# Side-chain choices in a nanobody against a bAvd-like domain

The target is a bAvd-like domain-containing protein from the Patescibacteria group, and the sequence used here may represent just one domain of it.

Target sequence: MFQASYDLLRDIHLARRTFAKTEKYSLGEALERSVLDILLHITDAGRMKHEWKVAAIDQALRELERAKILMRLAWDLQQINDRRMSLWQEAAQKIGRMLGGWRKVA

The binder is a nanobody of 121 residues, numbered sequentially along the chain rather than by an antibody scheme.

Starting design: QVQLQESGGGLVQAGGSLRLSCAASGRTGGIYFMGWFRQAPGKEREFVAAISWRGGFTNYADSVKGRFTISRDNAKNTVYLQMNSLKPEDTAVYYCAALVPEDSGEFPEYWGQGTQVTVSS

The two are predicted to dock like this:
Amino acid sequence: MFQASYDLLRDIHLARRTFAKTEKYSLGEALERSVLDILLHITDAGRMKHEWKVAAIDQALRELERAKILMRLAWDLQQINDRRMSLWQEAAQKIGRMLGGWRKVA
Amino acid sequence: QVQLQESGGGLVQAGGSLRLSCAASGRTGGIYFMGWFRQAPGKEREFVAAISWRGGFTNYADSVKGRFTISRDNAKNTVYLQMNSLKPEDTAVYYCAALVPEDSGEFPEYWGQGTQVTVSS
Repeated sequence: MFQASYDLLRDIHLARRTFAKTEKYSLGEALERSVLDILLHITDAGRMKHEWKVAAIDQALRELERAKILMRLAWDLQQINDRRMSLWQEAAQKIGRMLGGWRKVA
Repeated sequence: QVQLQESGGGLVQAGGSLRLSCAASGRTGGIYFMGWFRQAPGKEREFVAAISWRGGFTNYADSVKGRFTISRDNAKNTVYLQMNSLKPEDTAVYYCAALVPEDSGEFPEYWGQGTQVTVSS
């Protein structure tokens, strides 16, 4: 899940370079921040004792839901094409399944 | 470095409500999570609820979801646990806990002394 989140963050960062200026520093920044925060919460949860890991994983899941909304908005505003939207949504679903599995055994 | 003081425990009838408070003092600027745990006689300590200091994200044990609400007042460095629809099985010592990162990258825990909650039938 760390690698999947890292790969998604990288892809978003690269795509953000092509966003229109008005979206790059608003929507693009918010989207990149949300995905970065997923990665950071995963890292933090890995260092925590069992009792707190679930709470940190849930923070990551909340940031993932925020990211999905922002991806939808980027697609609606034509900042990403249908192929990129499909790939990003599939990556987000994969990360969600991995976080859910981790939450269950944490 | 961080001291935690619980208050608000007591005896209450089943179906009743209590509000617990936990005031944090000391080096509170680095708190990552605060939360509540409980331990009933003869049982292991169990997680009840947590709230993140940044963003205010809450997390609850399934057994208390919909009945308990955790909240915070960052200006007072205080977290609250509003406990509604209390049941005899909620009887326990309730502990406040804080998770505070160190420069080493570890997350040491700080614990309060506990406050007794007793729910009579």

The site on the target is mostly helical. H41, D44, R47, E51, W52, A55, A56, D58, Q59 and R62 lie in helices, while M48 and K49 sit in a loop. All structures and binding outcomes here are computed, and none is measured.

Each candidate is made from the best design so far, called the template, and is compared with it.

## L99W

Binder L99, in CDR3, rests against target M48 and W52. According to the prediction, the L99W variant binds far worse than the template, so the leucine stays. The candidate has no reliable pose from which to read contacts. A plausible explanation is that tryptophan is too bulky for the space beside these two large side chains.

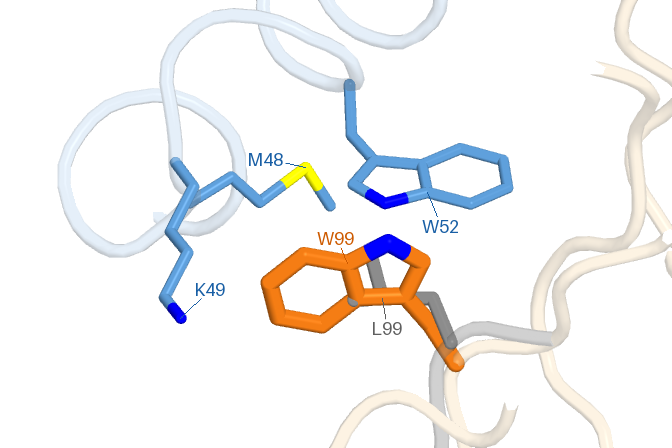
L99W laid onto the earlier design's pose near M48, K49 and W52, with the old side chain gray, the new one orange and target residues blue. These views use one predicted model apiece and draw its polar contacts as dashes; the text goes by what most predictions agree on, which may be fewer bonds.

## F107L and E109K

In CDR3, F107 lies against target D44, R47 and M48. E109 touches and hydrogen-bonds to target W52, but sits near the like charge of target E51. If F107L and E109K are made, the binder is expected to bind far worse, and both are dropped. The model cannot place this candidate with confidence. Leucine gives up a broad ring, and lysine cannot accept a hydrogen bond, so either could be responsible.

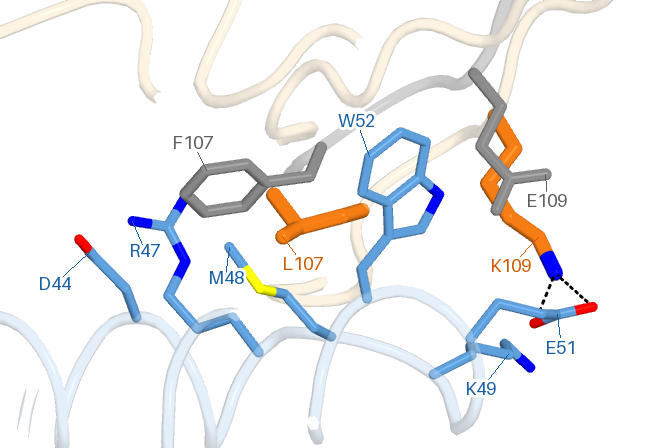
F107L and E109K with target D44, R47, M48, E51 and W52.

## Y32R

Y32, in CDR1, hydrogen-bonds to target D44 and leans on both D44 and M48. Per the model, binding after Y32R moves downward, and the template is unchanged. No dependable pose emerges. Arginine could pair with the aspartate, but a flexible, charged chain is probably a poor substitute for a ring next to methionine.

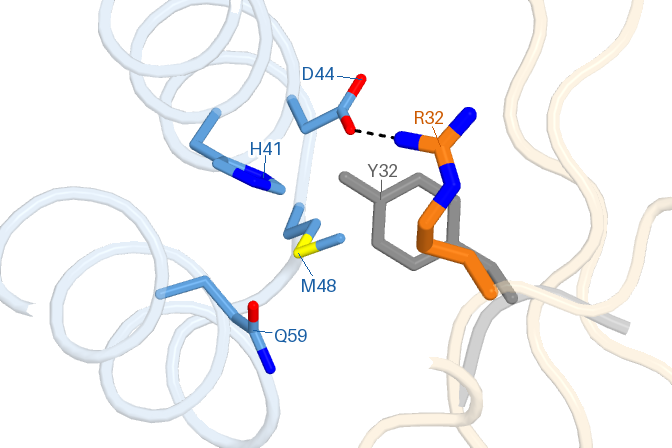
Y32R with target H41, D44, M48 and Q59.

## A97I

A97, at the base of CDR3, touches target W52. Predicted binding is essentially unchanged in the A97I variant, which is not carried forward. Isoleucine still meets W52. Elsewhere, binder F47 reaches target E51, binder R45 nears the like charge of target K49, and binder E109 moves off E51 and loses its packing against W52. The extra bulk seems tolerated, with no net benefit.

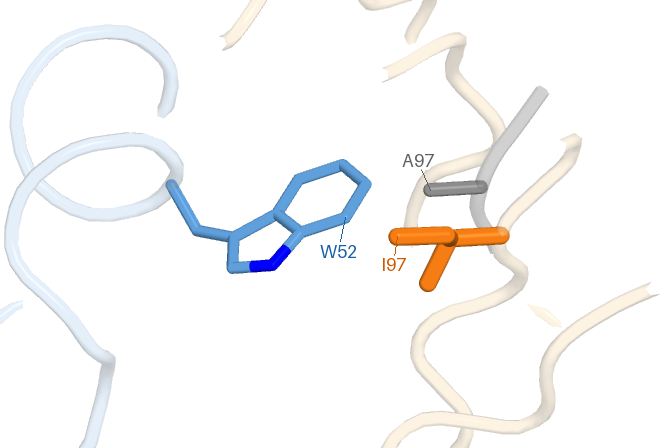
A97I beside target W52.

## P101E and E109T

CDR3 residue P101 has no consistent contact with the target, while E109 bonds to target W52 close to the negative charge of E51. The prediction has the P101E and E109T variant binding better, and it becomes the template.

E101 forms a salt bridge with target R47, although it also comes near target D44. T109 keeps the hydrogen bond and packing with W52 without bringing a charge to E51. Adding an ion pair and relieving a repulsion could each help, and this candidate cannot separate them.

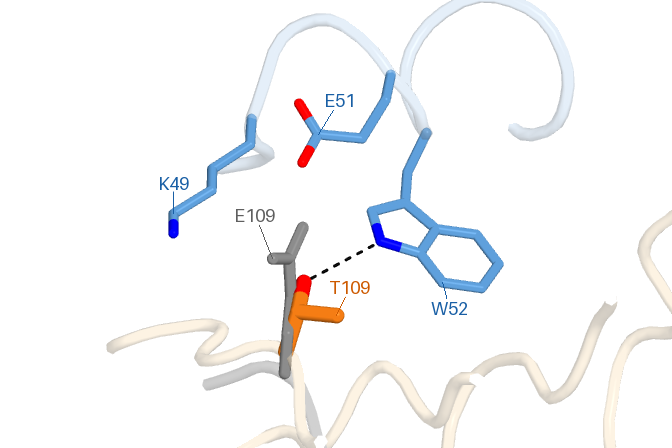
E109T with target K49, E51 and W52.

## T58V and F107Y

T58, in CDR2, only grazes target R62, and F107 covers target D44, R47 and M48. With T58V and F107Y, the binder is expected to bind worse, so neither is kept.

V58 makes no lasting contact. Y107 hydrogen-bonds to D44 and stays against R47 and M48, but R47 loses its salt bridge with binder E101 and its hydrogen bond to the backbone of binder G105. The new hydroxyl may unsettle CDR3, though valine's share is unknown.

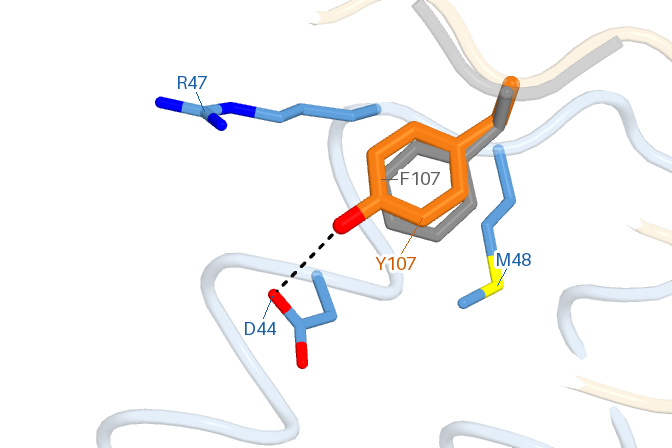
F107Y with target D44, R47 and M48.

## N59H

Binder N59, in CDR2, touches target A55 and hydrogen-bonds to target D58. Modelled binding falls after N59H, and the asparagine stays. Histidine contacts both residues but makes no hydrogen bond, and binder F107 loses touch with target D44. The small amide probably presents a donor to D58 at an angle the ring cannot match.

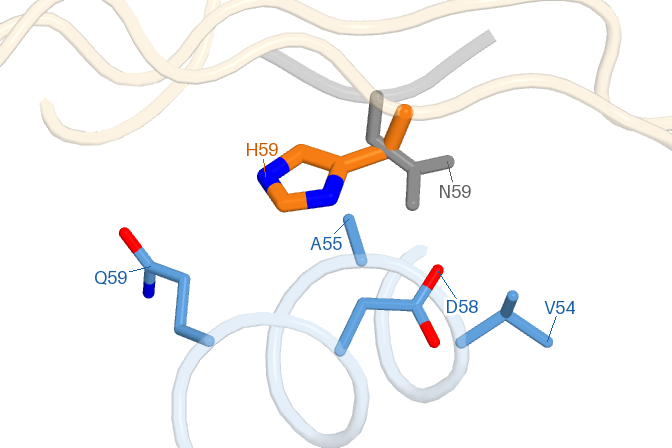
N59H with target V54, A55, D58 and Q59.

## L99V

In the template, L99 still lies against target M48 and W52. In predicted binding, the L99V variant is improved, and it becomes the template.

Valine keeps only the W52 contact, but new hydrogen bonds appear from binder Y32 to target Q59 and from binder T109 to target E51. A shorter side chain may let the neighbouring loops settle closer, which would also fit the result with tryptophan.

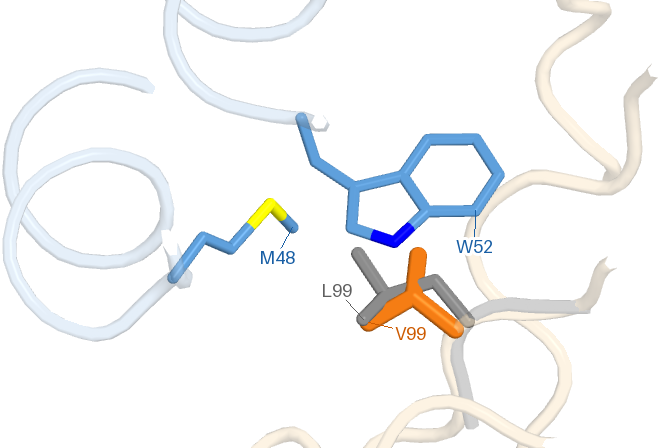
L99V with target M48 and W52.

## R54N

R54, in CDR2, just brushes target Q59. According to the prediction, the R54N variant binds better, and the replacement is carried forward. Asparagine has no regular contact with the target, so the contacts do not explain the gain. Removing a positive charge or changing the loop's preferred shape might contribute.

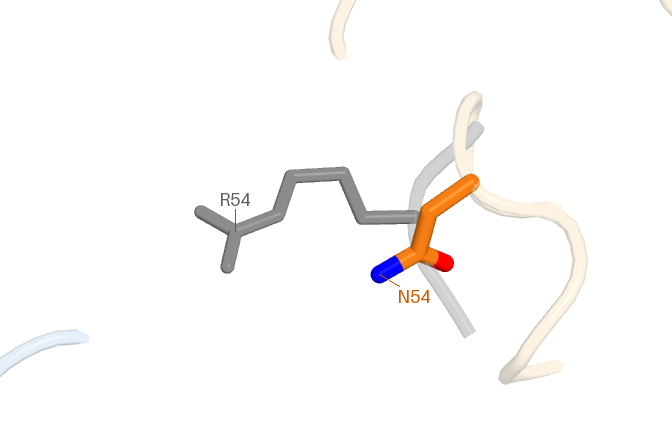
R54N, with no target residue close enough to be drawn.

## F57Y

F57, in CDR2, lies across target D58, Q59 and R62. If F57Y is made, binding is predicted to weaken, so the template keeps phenylalanine.

Tyrosine stays on Q59 and R62 and hydrogen-bonds to target E63, but leaves D58. Further hydrogen bonds join binder Y32 to target H41 and the backbone of binder T58 to R62. Such bonds replace bonds to water, so they may not repay a poorer seat for the ring.

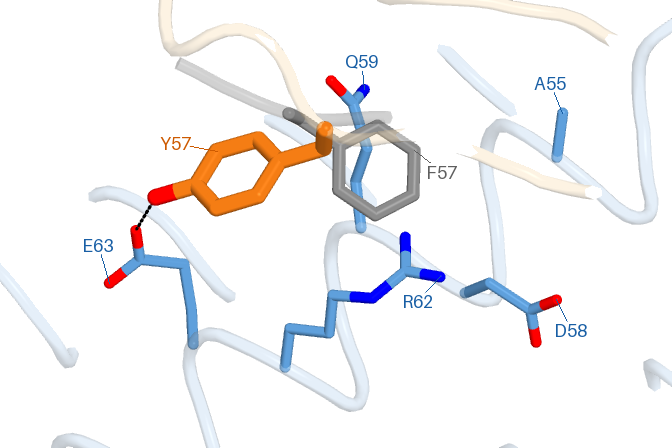
F57Y with target D58, Q59, R62 and E63.

## G55S and F57Y

Binder G55, in CDR2, has no stable target contact, and nearby F57 spans target D58, Q59 and R62. Per the model, G55S with F57Y moves binding downward, and both are set aside.

S55 skims Q59 and binder S52 hydrogen-bonds to it, but Y57 retains only R62, and binder T109 loses its bond to target E51. Since F57Y is unfavourable alone, serine need not be at fault.

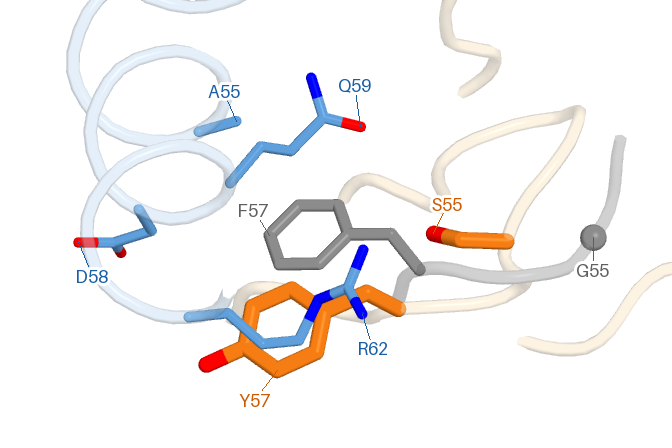
G55S and F57Y with target A55, D58, Q59 and R62.

## N54R and F57Y

Here N54, which makes no sustained target contact, returns to arginine, while tyrosine replaces the F57 ring on target D58, Q59 and R62. Computed binding is impaired, and the template stands.

R54 finds no partner. Y57 touches R62 and hydrogen-bonds to target R66, leaving D58 and Q59. The result agrees with the separate comparisons, which favor asparagine at 54 and phenylalanine at 57.

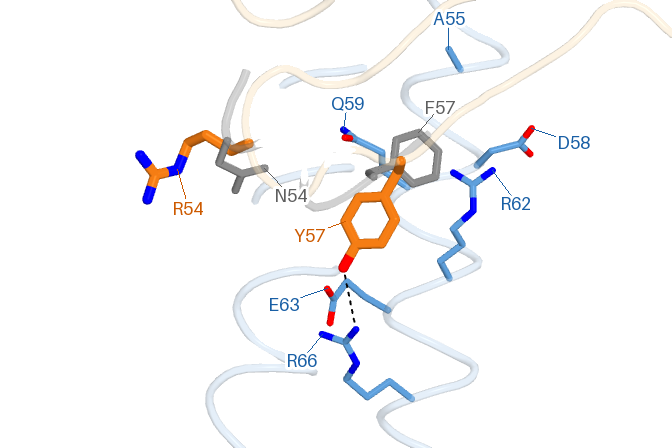
N54R and F57Y with target D58, Q59, R62 and R66.

## S52A and F57Y

Binder S52, in CDR2, makes glancing contact with target Q59, which F57 covers along with D58 and R62. The S52A and F57Y variant is predicted to bind worse and is not kept.

Alanine grazes Q59 as serine does, while Y57 holds Q59 and R62 but loses D58. Every tyrosine variant at 57 loses that contact, suggesting that the hydroxyl shifts the ring. The effect of S52A itself is unresolved.

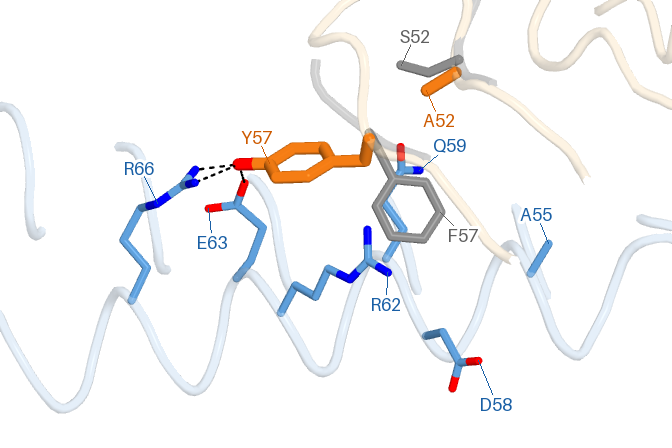
S52A and F57Y with target D58, Q59 and R62.

## Y32W and G105K

Y32 now hydrogen-bonds to target D44 and Q59 and rests on D44 and M48. G105, in CDR3, lightly touches target R47. If Y32W and G105K are made, the binder is expected to bind far worse, and both are discarded.

Tryptophan keeps the packing but loses the hydrogen bonds, and lysine only skims R47. CDR3 rearranges: the backbones of binder S104 and F107 bond to R47, binder E106 meets target K49, and F107 leaves M48. Binder F33 also leaves Q59. Either the missing hydroxyl or the loss of a flexible glycine could be costly.

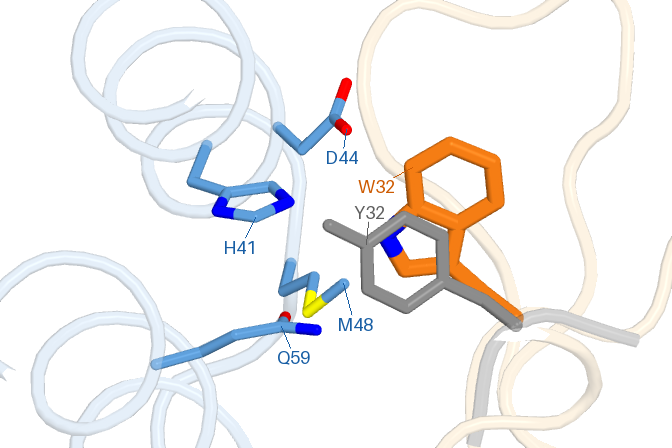
Y32W with target H41, D44, M48 and Q59.

## S52A and P108T

Binder S52 sits at the edge of target Q59, and P108, in CDR3, has no persistent target contact. Modelled binding rises after S52A and P108T, and this candidate becomes the template.

Neither new residue adds a contact of its own. However, binder V99 reaches target M48 as binder F33 leaves it, the G105 backbone bonds to target R47, and framework W111 meets target E51. Binder E101 also moves clear of target D44. The loops appear to settle differently, but neither replacement can be credited alone.

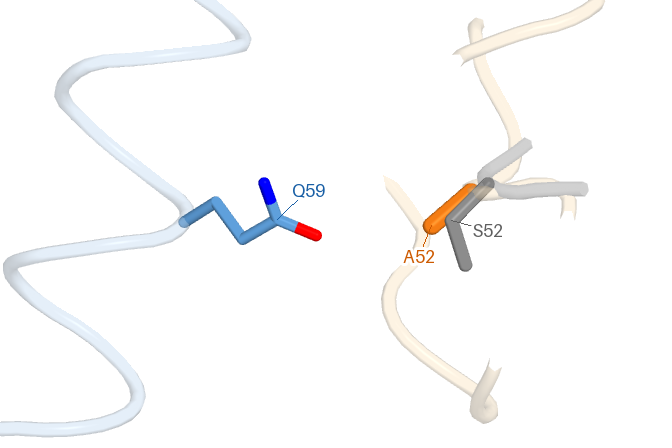
S52A beside target Q59.

## V99G

V99 now touches both target M48 and W52. Predicted binding is severely impaired in the V99G variant, so valine stays. Glycine hardly reaches W52 and loses M48, which binder F33 picks up. Removing the side chain probably leaves a hollow and loosens the loop. Taken with leucine and tryptophan, this suggests a space best filled by a compact hydrophobic group.

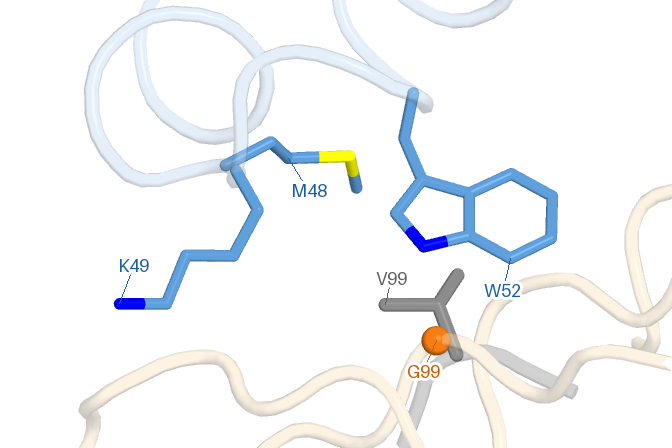
V99G with target M48, K49 and W52.

## T109D

T109 hydrogen-bonds to target E51 and W52 and also nestles against W52. According to the prediction, the T109D variant binds far worse, and it is dropped.

Aspartate keeps the bond to W52 but loses the packing, and faces E51 with a like charge instead of a hydrogen bond. Binder Y32 also loses target Q59, and V99 loses target M48. Repulsion is the likely cause, consistent with the earlier gain in the candidate that removed E109.

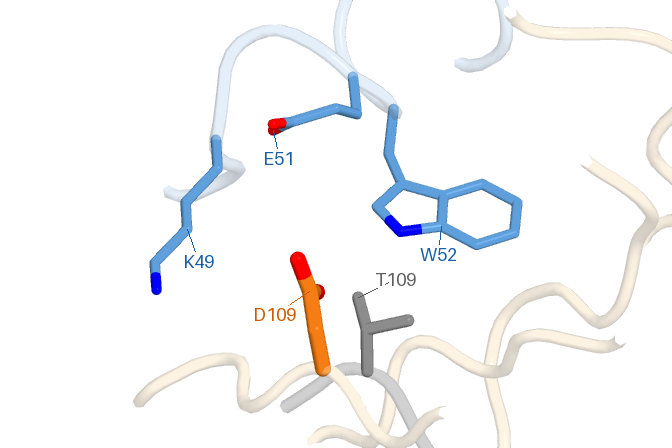
T109D with target K49, E51 and W52.

## Y32R in the current template

Y32 bonds to target D44 and Q59 while its ring lies on D44 and M48. If Y32R is made in this template, the binder is expected to bind worse, so tyrosine is retained.

Arginine forms a salt bridge with D44 but gives up the packing and the bond to Q59. Binder F33 shifts from Q59 to M48. The ion pair apparently cannot make up for everything tyrosine provides.

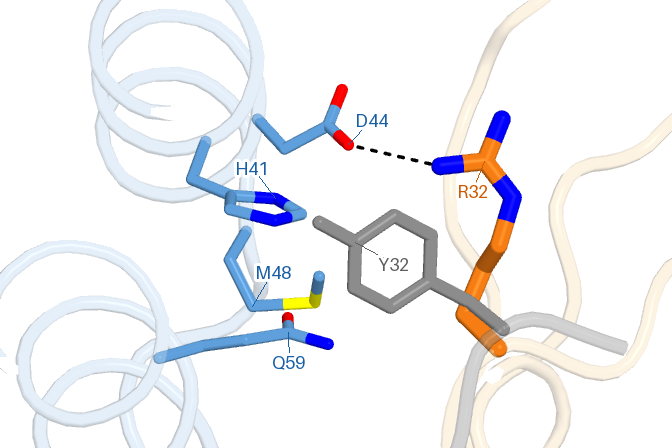
Y32R in the current template, with target H41, D44, M48 and Q59.

## Y32L

Leucine replaces the same tyrosine, with its bonds to target D44 and Q59 and its contact with M48. Per the model, binding after Y32L moves sharply downward, and the template is unchanged.

Leucine touches only M48, and binder V99 loses that residue as F33 gains it. Arginine preserves a polar link to D44 and costs less, whereas leucine preserves only nonpolar contact. The position appears to need both.

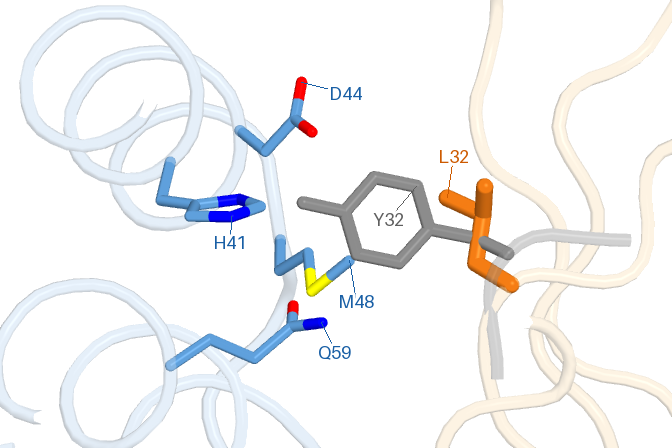
Y32L with target H41, D44, M48 and Q59.

## What this target wants from a binder

The best design carries S52A, R54N, L99V, P101E, P108T and E109T. It is predicted to bind far better than the starting design, with a confidently modelled interface.

Final design: QVQLQESGGGLVQAGGSLRLSCAASGRTGGIYFMGWFRQAPGKEREFVAAIAWNGGFTNYADSVKGRFTISRDNAKNTVYLQMNSLKPEDTAVYYCAAVVEEDSGEFTTYWGQGTQVTVSS

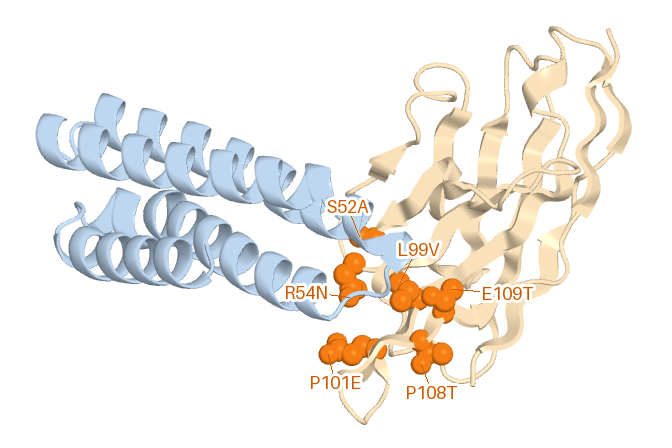
The final complex, with the target pale blue, the binder pale orange and side chains that differ from the start as orange spheres.

The predictions favor a close nonpolar fit around target W52, supplied by binder F33, F37, A50, A97 and V99. Position 99 does best with valine, which also reaches target M48, while tryptophan and glycine are strongly disfavored. At 109, they favor a small, neutral threonine that bonds to target E51 and W52.

Around target D44, R47 and M48, the preferred binder has tyrosine at 32, offering both a ring and a hydroxyl that links D44 to target Q59. R47 is held by binder E101, the G105 backbone and F107, although replacements at those positions were only tested in pairs. Further along the helix, the predictions favor phenylalanine at 57 across target D58, Q59 and R62, and asparagine at 59 to bond with D58.

They argue against a negative charge beside target E51, an added hydroxyl at 57 and arginine at 54. They also caution against trading a well-seated ring for a new hydrogen bond or salt bridge, since such trades repeatedly lower predicted binding here.